Engineer: A phenylalanine sits on a helix in this site, part of a STAS domain-containing protein from Halarcobacter.

The target sequence is: MKSNYLISNNIAIFTLNPEDKHLDDMGVKILQTAKKEFVHSTIFDLALFDVISSEDIAFIEKLVQILKLHNIEVIVCNFNVYSASILFHFVENISFKTELNVQKAMDAIKSNKKK

The starting minibinder is: MRELFERFHRYLERLARYVKPPFRREFRRKIRRLRRALERGASDEELLEAAFEVLNLMEDMGPEAREMRRRVRRAEAQ

Computed backbone of the complex, before any changes:
């Protein structure tokens, strides 16, 4: 697994590596990490993705669904501006929340907890 | 990039035709925020953030957002 992570304020922030989309067990590894670190909120940082394809979106959706099934919140961030057209084009196939960057994603998680 | 956000805003206006309470006021408010950002020439970053707010609300709406999208697709197919 070439993706890495860090923990900040009880949130696991995964810097996803697009090369990991071919790993059959990527969802298991991310879930095990979240459980090991005792987090219930995660952020997927897409800074390493240059151009987002529909294959990349499917990969992210799969990971999000696995975490959602285990009651772990996911926010995705750092979509490249040029990739936004792909996101808007497939809007009905997107089932994750998005924020501009990691700090905005952390702020959104904090705001949800106070509600 | 501005043209992309203008096209997206027009699509959101079509979706707004089918939004029902309790989401109607909030959905229209977020669309207006994107509209105002476009009118004042906001940065791509600010426009993207405004667009994400609408998309995140649609995710919260669940099945209702899917129905809205379906209704727009049918109308455009005619």
């Amino acid at each position: 697994m070439k993706s890495n992570y860090l923990i900040s304020n009880n949130i696991a922030i995964f810097t996803l590596n697009p090369e990991d989309k071919h790993l059959d067990d990527m969802g298991v590894k991310i879930l095990q990490t979240a459980k090991k670190e005792f987090v219930h909120s995660t952020i997927f940082d897409l800074a390493l993705f240059d151009v987002i394809s529909s294959e990349d979106i499917a990969f992210i959706e799969k990971l999000v669904q696995i975490l959602k099934l285990h009651n772990i919140e996911v926010i995705v961030c750092n979509f490249n501006v040029y990739s936004a057209s792909i996101l808007f084009h497939f809007v009905e196939n997107i089932s994750f929340k998005t924020e501009l960057n990691v700090q905005k994603a952390m702020d959104a998680i904090k705001s949800n907890k106070k509600k | 990039m501005r043209e992309l956000f203008e096209r997206f805003h027009r699509y959101l206006e079509r979706l707004a035709r089918y939004v029902k309470p309790p989401f109607r006021r909030e959905f229209r408010r977020k669309i207006r925020r994107l509209r105002r950002a476009l009118e004042r020439g906001a940065s791509d970053e600010e426009l993207l953030e405004a667009a994400f707010e609408v998309l995140n609300l649609m995710e919260d709406m669940g099945p209702e957002a899917r129905e809205m999208r379906r209704r727009v697709r049918r109308a455009e197919a005619q």

How do they meet?

Analyst: All structures and binding effects here are computed, with none measured in a laboratory. That phenylalanine is target F88, which lies against L4 and F8 of the binder's first helix. The binder's third helix runs along the target strand from K97 to E99, and its fourth reaches target E92. Each round edits the template, meaning the best design so far.

Engineer: What does L4M+L12A+E59V do to the binder?

Analyst: It is expected to enhance affinity greatly and becomes the template. Binder M4 adds target A84 to leucine's contacts. V59 gives up glutamate's salt bridge to target K68 but adds F96 alongside S95 and K97. Position 12 makes no lasting contact either way. Broader nonpolar packing may explain the gain, though no edit is isolated.

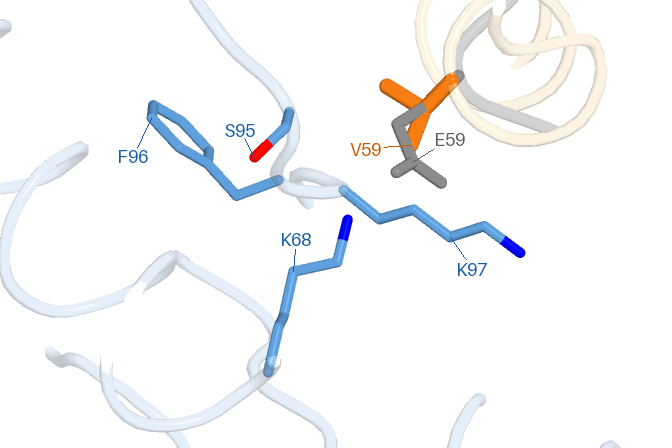
E59V beside target K68, S95, F96 and K97, with the old side chain gray, the new one orange and target residues blue. The close-ups each come from a single predicted structure, whose polar contacts are dashed; the discussion ignores those that don't recur across predictions.

Engineer: And E45K+F52L?

Analyst: The pair is predicted to be neutral, so the template stays. Binder K45 only grazes target V81 and L100, where glutamate rests against L100. L52 keeps phenylalanine's contacts with target T98 and E99, suggesting that the ring is dispensable.

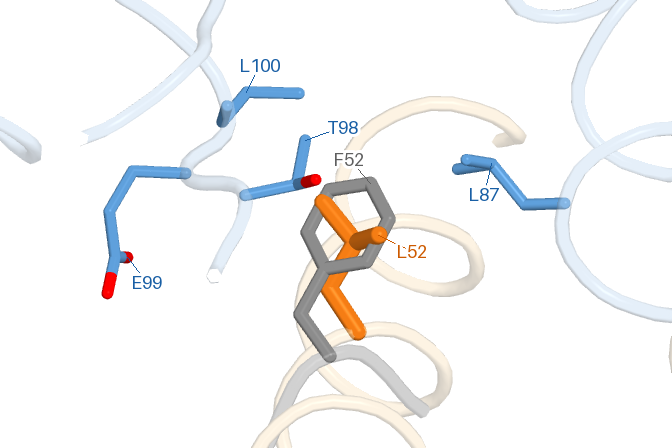
F52L near target L87, T98, E99 and L100.

Engineer: How does F8S+N56E fare?

Analyst: It is predicted to be strongly deleterious, and the variant cannot be placed reliably. In the template, binder F8 lies against target F88, while N56 hydrogen-bonds to target E99 and the T98 backbone. Serine removes the ring, and glutamate replaces a hydrogen-bond donor with a negative charge. Either could be responsible.

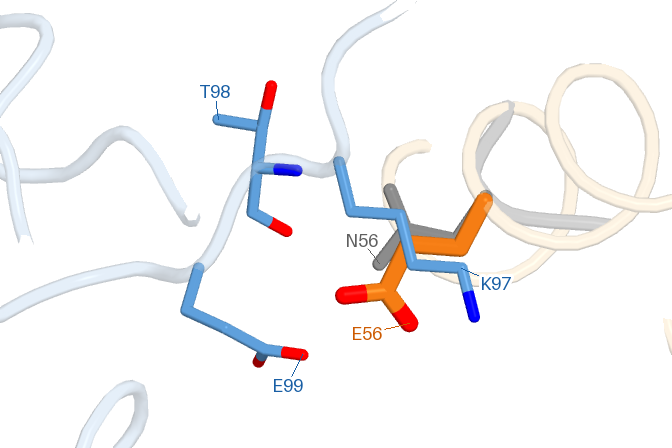
N56E laid onto the template's pose, near target K97, T98 and E99.

Engineer: What about D44S+E49I+D60N?

Analyst: These edits are expected to reduce affinity sharply, leaving no dependable binding geometry. The template's D44 touches target V81, while its E49 and D60 pair with target K104 and K97. Removing both salt bridges is a plausible cause.

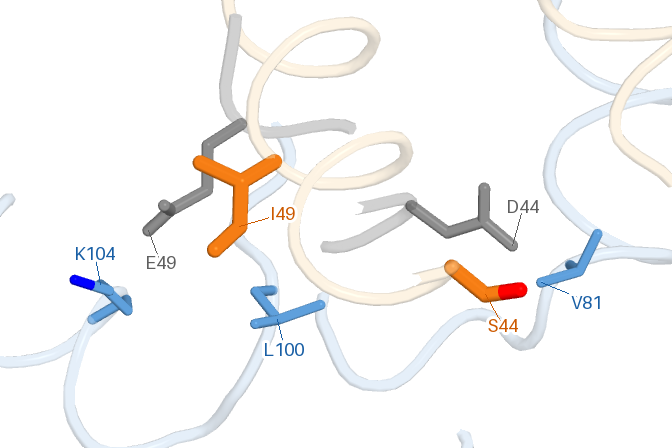
E49I and D44S with target V81, L100 and K104.

Engineer: What comes of M4I+V59Q+R73H?

Analyst: This variant is predicted to bind more weakly. Binder I4 loses target A84 and Q59 loses target F96, the contacts those positions gain in the first round. H73 merely brushes target E92, where arginine forms a salt bridge. The cost may be shared.

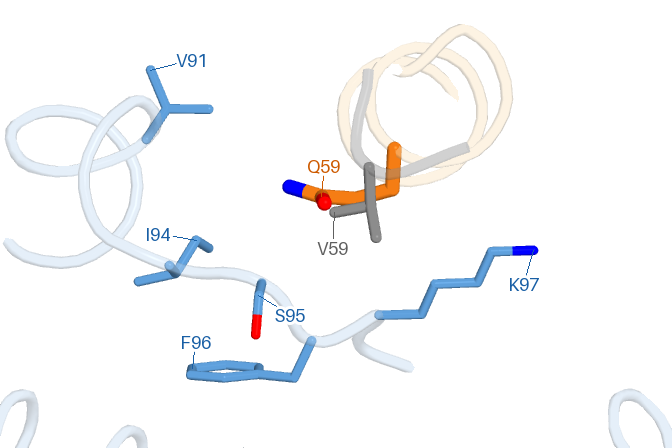
V59Q among target V91, I94, S95, F96 and K97.

Engineer: And M1N+N56A?

Analyst: The pair is predicted to impair binding severely, with no trustworthy placement. The template's M1 rests on target V81 and Y82, a surface that may suit polar asparagine poorly. Alanine also cannot make the side-chain hydrogen bonds that link binder N56 to the target strand.

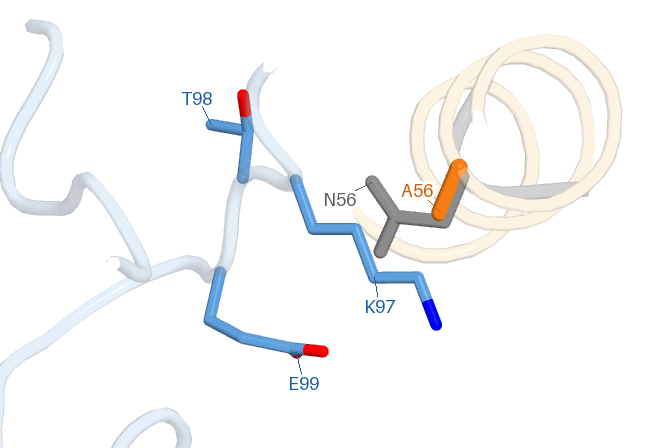
N56A overlaid on the template's pose, beside target K97, T98 and E99.

Engineer: Where does M4K+N56R land?

Analyst: It is predicted to bind far more weakly, and its position on the target is uncertain. On the template's pose, lysine would bring a charge to target A84, S85 and F88, and arginine would sit near the positive target K97. Every replacement of binder N56 fares badly, though always alongside another edit.

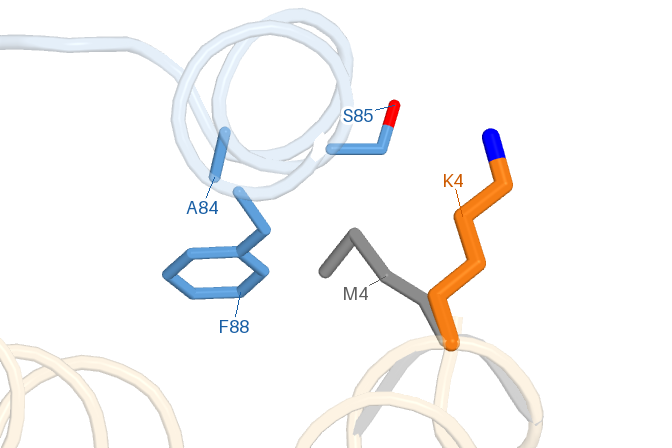
M4K laid onto the template's pose, with target A84, S85 and F88.

Engineer: What does Y11G+F52L give?

Analyst: It is predicted to improve binding, and both edits carry forward. Binder L52 retains target T98 and E99, while position 11 goes from grazing target V91 to grazing F88. Nearby, binder M4 and F5 leave target F88 and gain target Y82 and A84, respectively. Since F52L also appears in a neutral pair, removing the bulky tyrosine may be what helps, perhaps by letting the first helix settle differently.

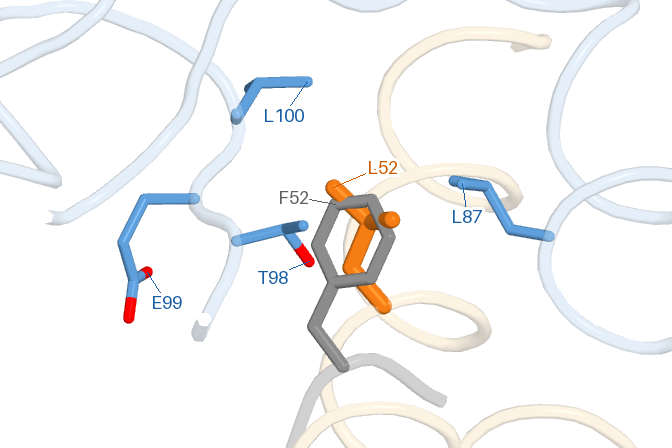
F52L against target L87, T98, E99 and L100.

Engineer: How about F8D+L15K+E49H?

Analyst: That set is predicted to be highly deleterious. Binder D8 trades packing against target A84 and F88 for a hydrogen bond to S85. K15 loses leucine's contact with target F88, and H49 loses the salt bridge to target K104. Charged side chains probably make poor partners for that aromatic ring.

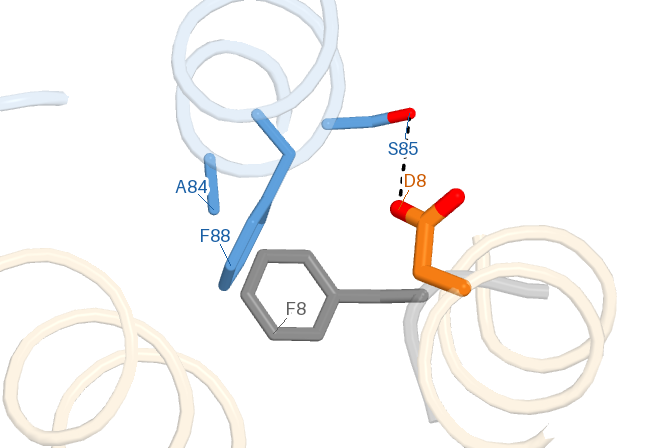
F8D beside target A84, S85 and F88.

Engineer: What happens with M1P+R66K?

Analyst: The design is predicted to bind much more tightly and becomes the template. Binder P1 meets target V81 and Y82 as methionine does, and K66 meets target E92 as arginine does. Elsewhere, binder R69 gains a hydrogen bond to the backbone of target H89, while some packing by binder F5 and V59 is lost. These contacts do not readily explain so large a gain.

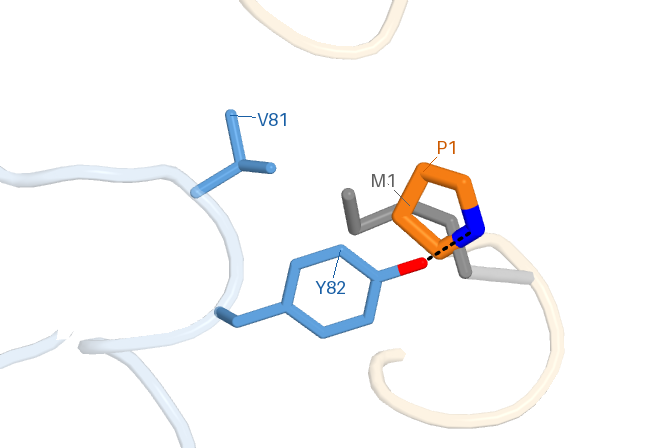
M1P next to target V81 and Y82.

Engineer: And L55I+R69I?

Analyst: Affinity is expected to stay about the same, and the template is kept. Binder I55 holds target L87 and F88 but loses V91. I69 still touches target E92, without arginine's hydrogen bonds to the target backbone at F88 and H89. A salt bridge gained between binder R73 and target E92 may compensate.

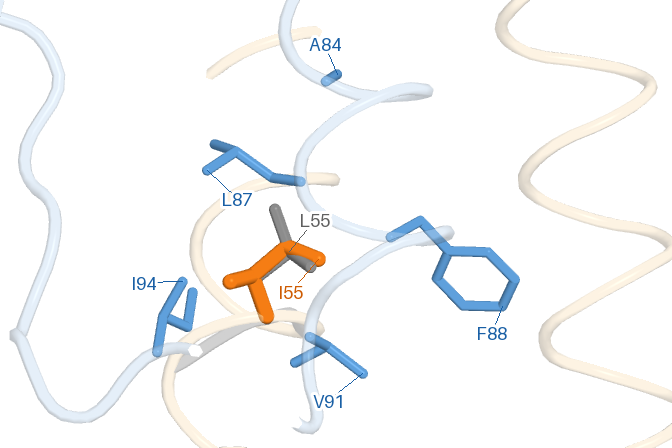
L55I among target A84, L87, F88, V91 and I94.

Engineer: What is the effect of L48Q+E49D+D60N?

Analyst: It is expected to reduce affinity greatly. Binder L48 lies against target V81 and L100, whereas Q48 hydrogen-bonds to the target backbone at F79 and V81. Those bonds may not repay the cost of taking an amide out of water. D49 preserves the salt bridge to target K104, but N60 loses the one to target K97.

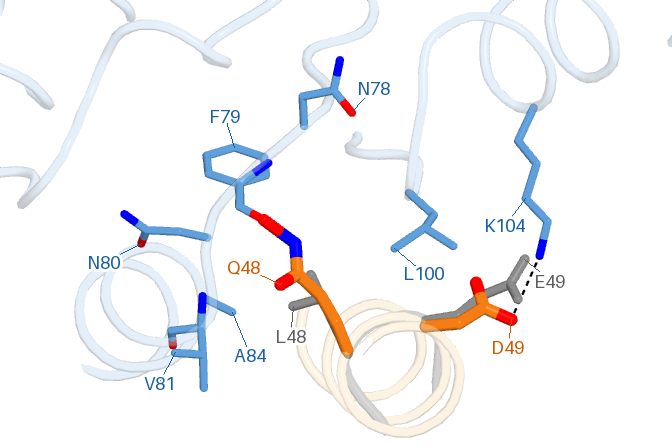
L48Q and E49D near target F79, N80, V81, L100 and K104.

Engineer: How does M4V+A12L+R69I compare?

Analyst: It is predicted to impair binding badly. Binder M4 spans target V81, Y82, A84 and S85, while the shorter valine meets only Y82 and S83. Position 12 hardly reaches target F88 either way, and I69 again drops the backbone hydrogen bonds. R69I also occurs in a neutral pair, so suspicion falls more on M4V, without clearing A12L.

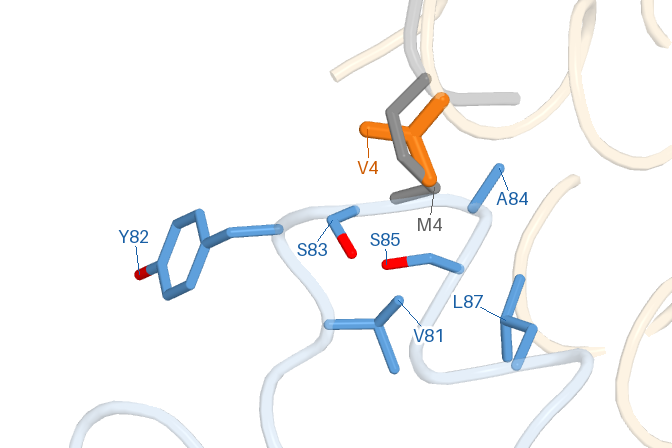
M4V with target V81, Y82, S83, A84 and S85.

Engineer: What about P1V+E49Y?

Analyst: Weaker binding is predicted. Binder V1 keeps target V81 and Y82 and adds a backbone hydrogen bond to Y82. Y49, however, only skims target E99, L100 and K104, so the loss of glutamate's salt bridge and packing seems the likelier cause.

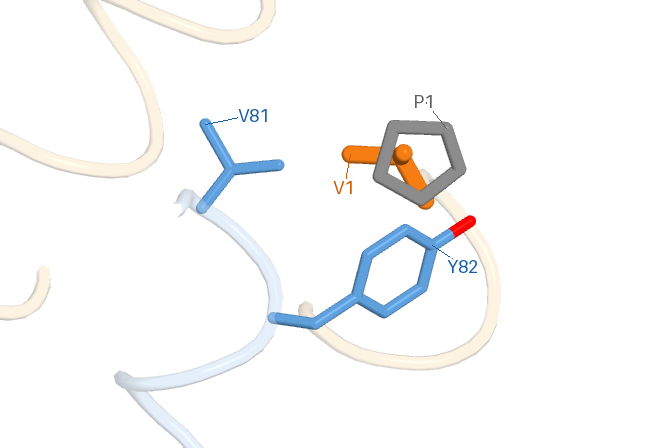
P1V beside target V81 and Y82.

Engineer: And M4V+G11Y+K66R?

Analyst: Together they are predicted to be strongly deleterious. Of methionine's partners, binder V4 keeps only target S85. Y11 and R66 make no sustained contact, whereas K66 touches target E92, and binder N56 loses a hydrogen bond to target T98. This round shortens residue 4 and undoes parts of earlier gains, so several causes are possible.

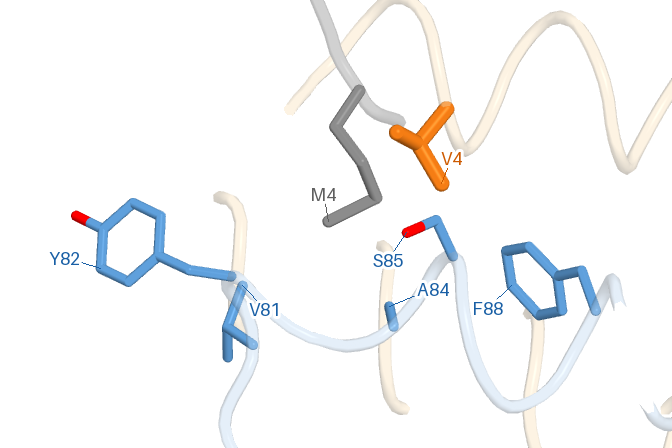
M4V near target V81, Y82, A84, S85 and F88.

Engineer: What follows from E45L+R69Q?

Analyst: The pair is expected to reduce affinity. Binder L45 only brushes target V81 and L100, so extra hydrophobicity brings no better packing than glutamate has against L100. Q69 keeps the hydrogen bond to the backbone of target F88 but loses H89 and E92, perhaps because it is shorter than arginine.

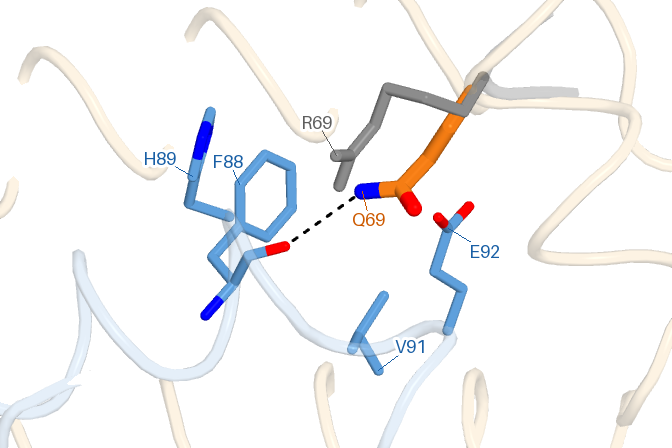
R69Q with target F88, H89, V91 and E92.

Engineer: How does P1F+R73N do?

Analyst: It is predicted to bind much more weakly. Binder F1 touches target V81 and Y82 just as proline does, and N73 loses only a marginal contact with target E92. Elsewhere, binder M4 slips off target A84, and R69 trades its bond to target H89 for a salt bridge with E92. The larger ring may shift the binder, but the size of the drop is unexplained.

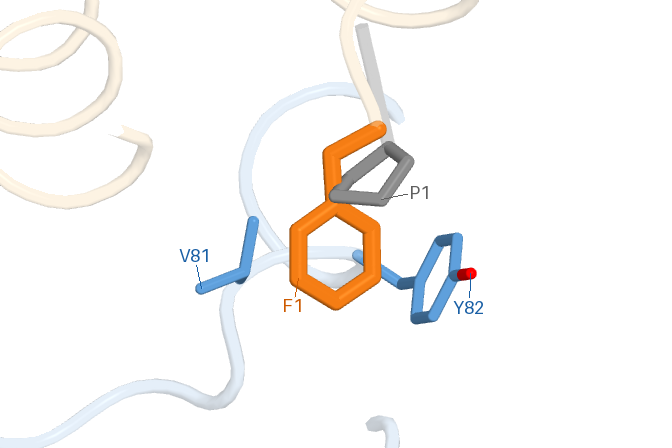
P1F against target V81 and Y82.

Engineer: And L48I+E49F+R69M?

Analyst: This combination is predicted to impair binding substantially. Binder I48 adds target A84 to leucine's partners, F49 loses the salt bridge to target K104, and M69 replaces backbone hydrogen bonds with packing against target F88 and V91. Binder M4 and F8 both lose target A84. The added nonpolar contacts apparently cannot offset these losses.

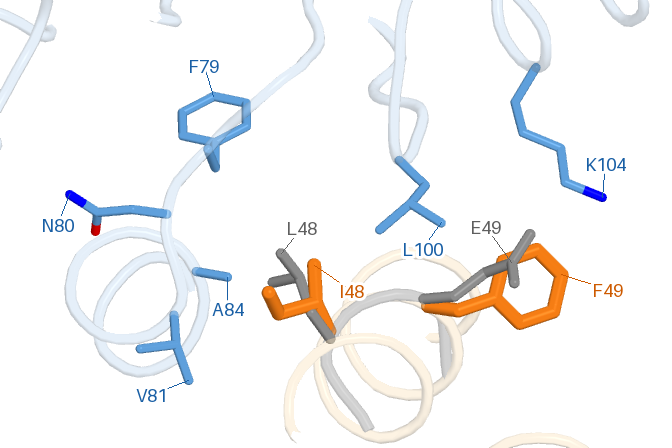
L48I and E49F near target F79, V81, A84, L100 and K104.

Engineer: Which design comes out best overall?

Analyst: The one carrying M1P+L4M+Y11G+L12A+F52L+E59V+R66K. It is predicted to bind far more tightly than the start, and its interface is modelled with confidence.

Its sequence is: PREMFERFHRGAERLARYVKPPFRREFRRKIRRLRRALERGASDEELLEAALEVLNLMVDMGPEAKEMRRRVRRAEAQ

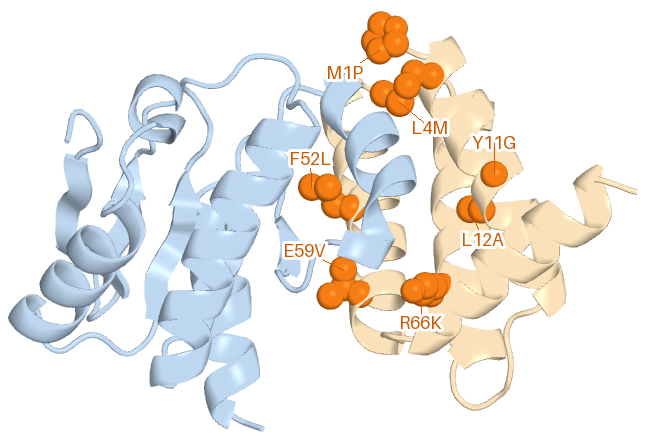
The whole final complex, with the target pale blue, the binder pale orange and side chains that differ from the start as orange spheres.

Engineer: What does this target want from a binder?

Analyst: Because the edits come in groups, each preference is an inference. The predictions favor nonpolar cover for the target stretch from V81 to V91. That means proline at binder position 1, a long, flexible methionine at 4, and F8, L15, L55 and M58 around target F88. Binder L48 spans target V81 and L100, leucine suffices at 52, valine suits 59, and glycine appears preferable to tyrosine at 11.

Along the target strand and beyond it, they favor matched polar groups: asparagine at binder 56 to hydrogen-bond with target T98, and acids at binder 49 and 60 facing target K104 and K97. Binder K66 and R69 meet target E92, although R69 seems replaceable in at least one setting.

The predictions argue against replacing binder N56, putting branched or charged residues at 4, and making 8 or 48 polar. They also disfavor trading the acids that face the target's lysines for uncharged or aromatic side chains.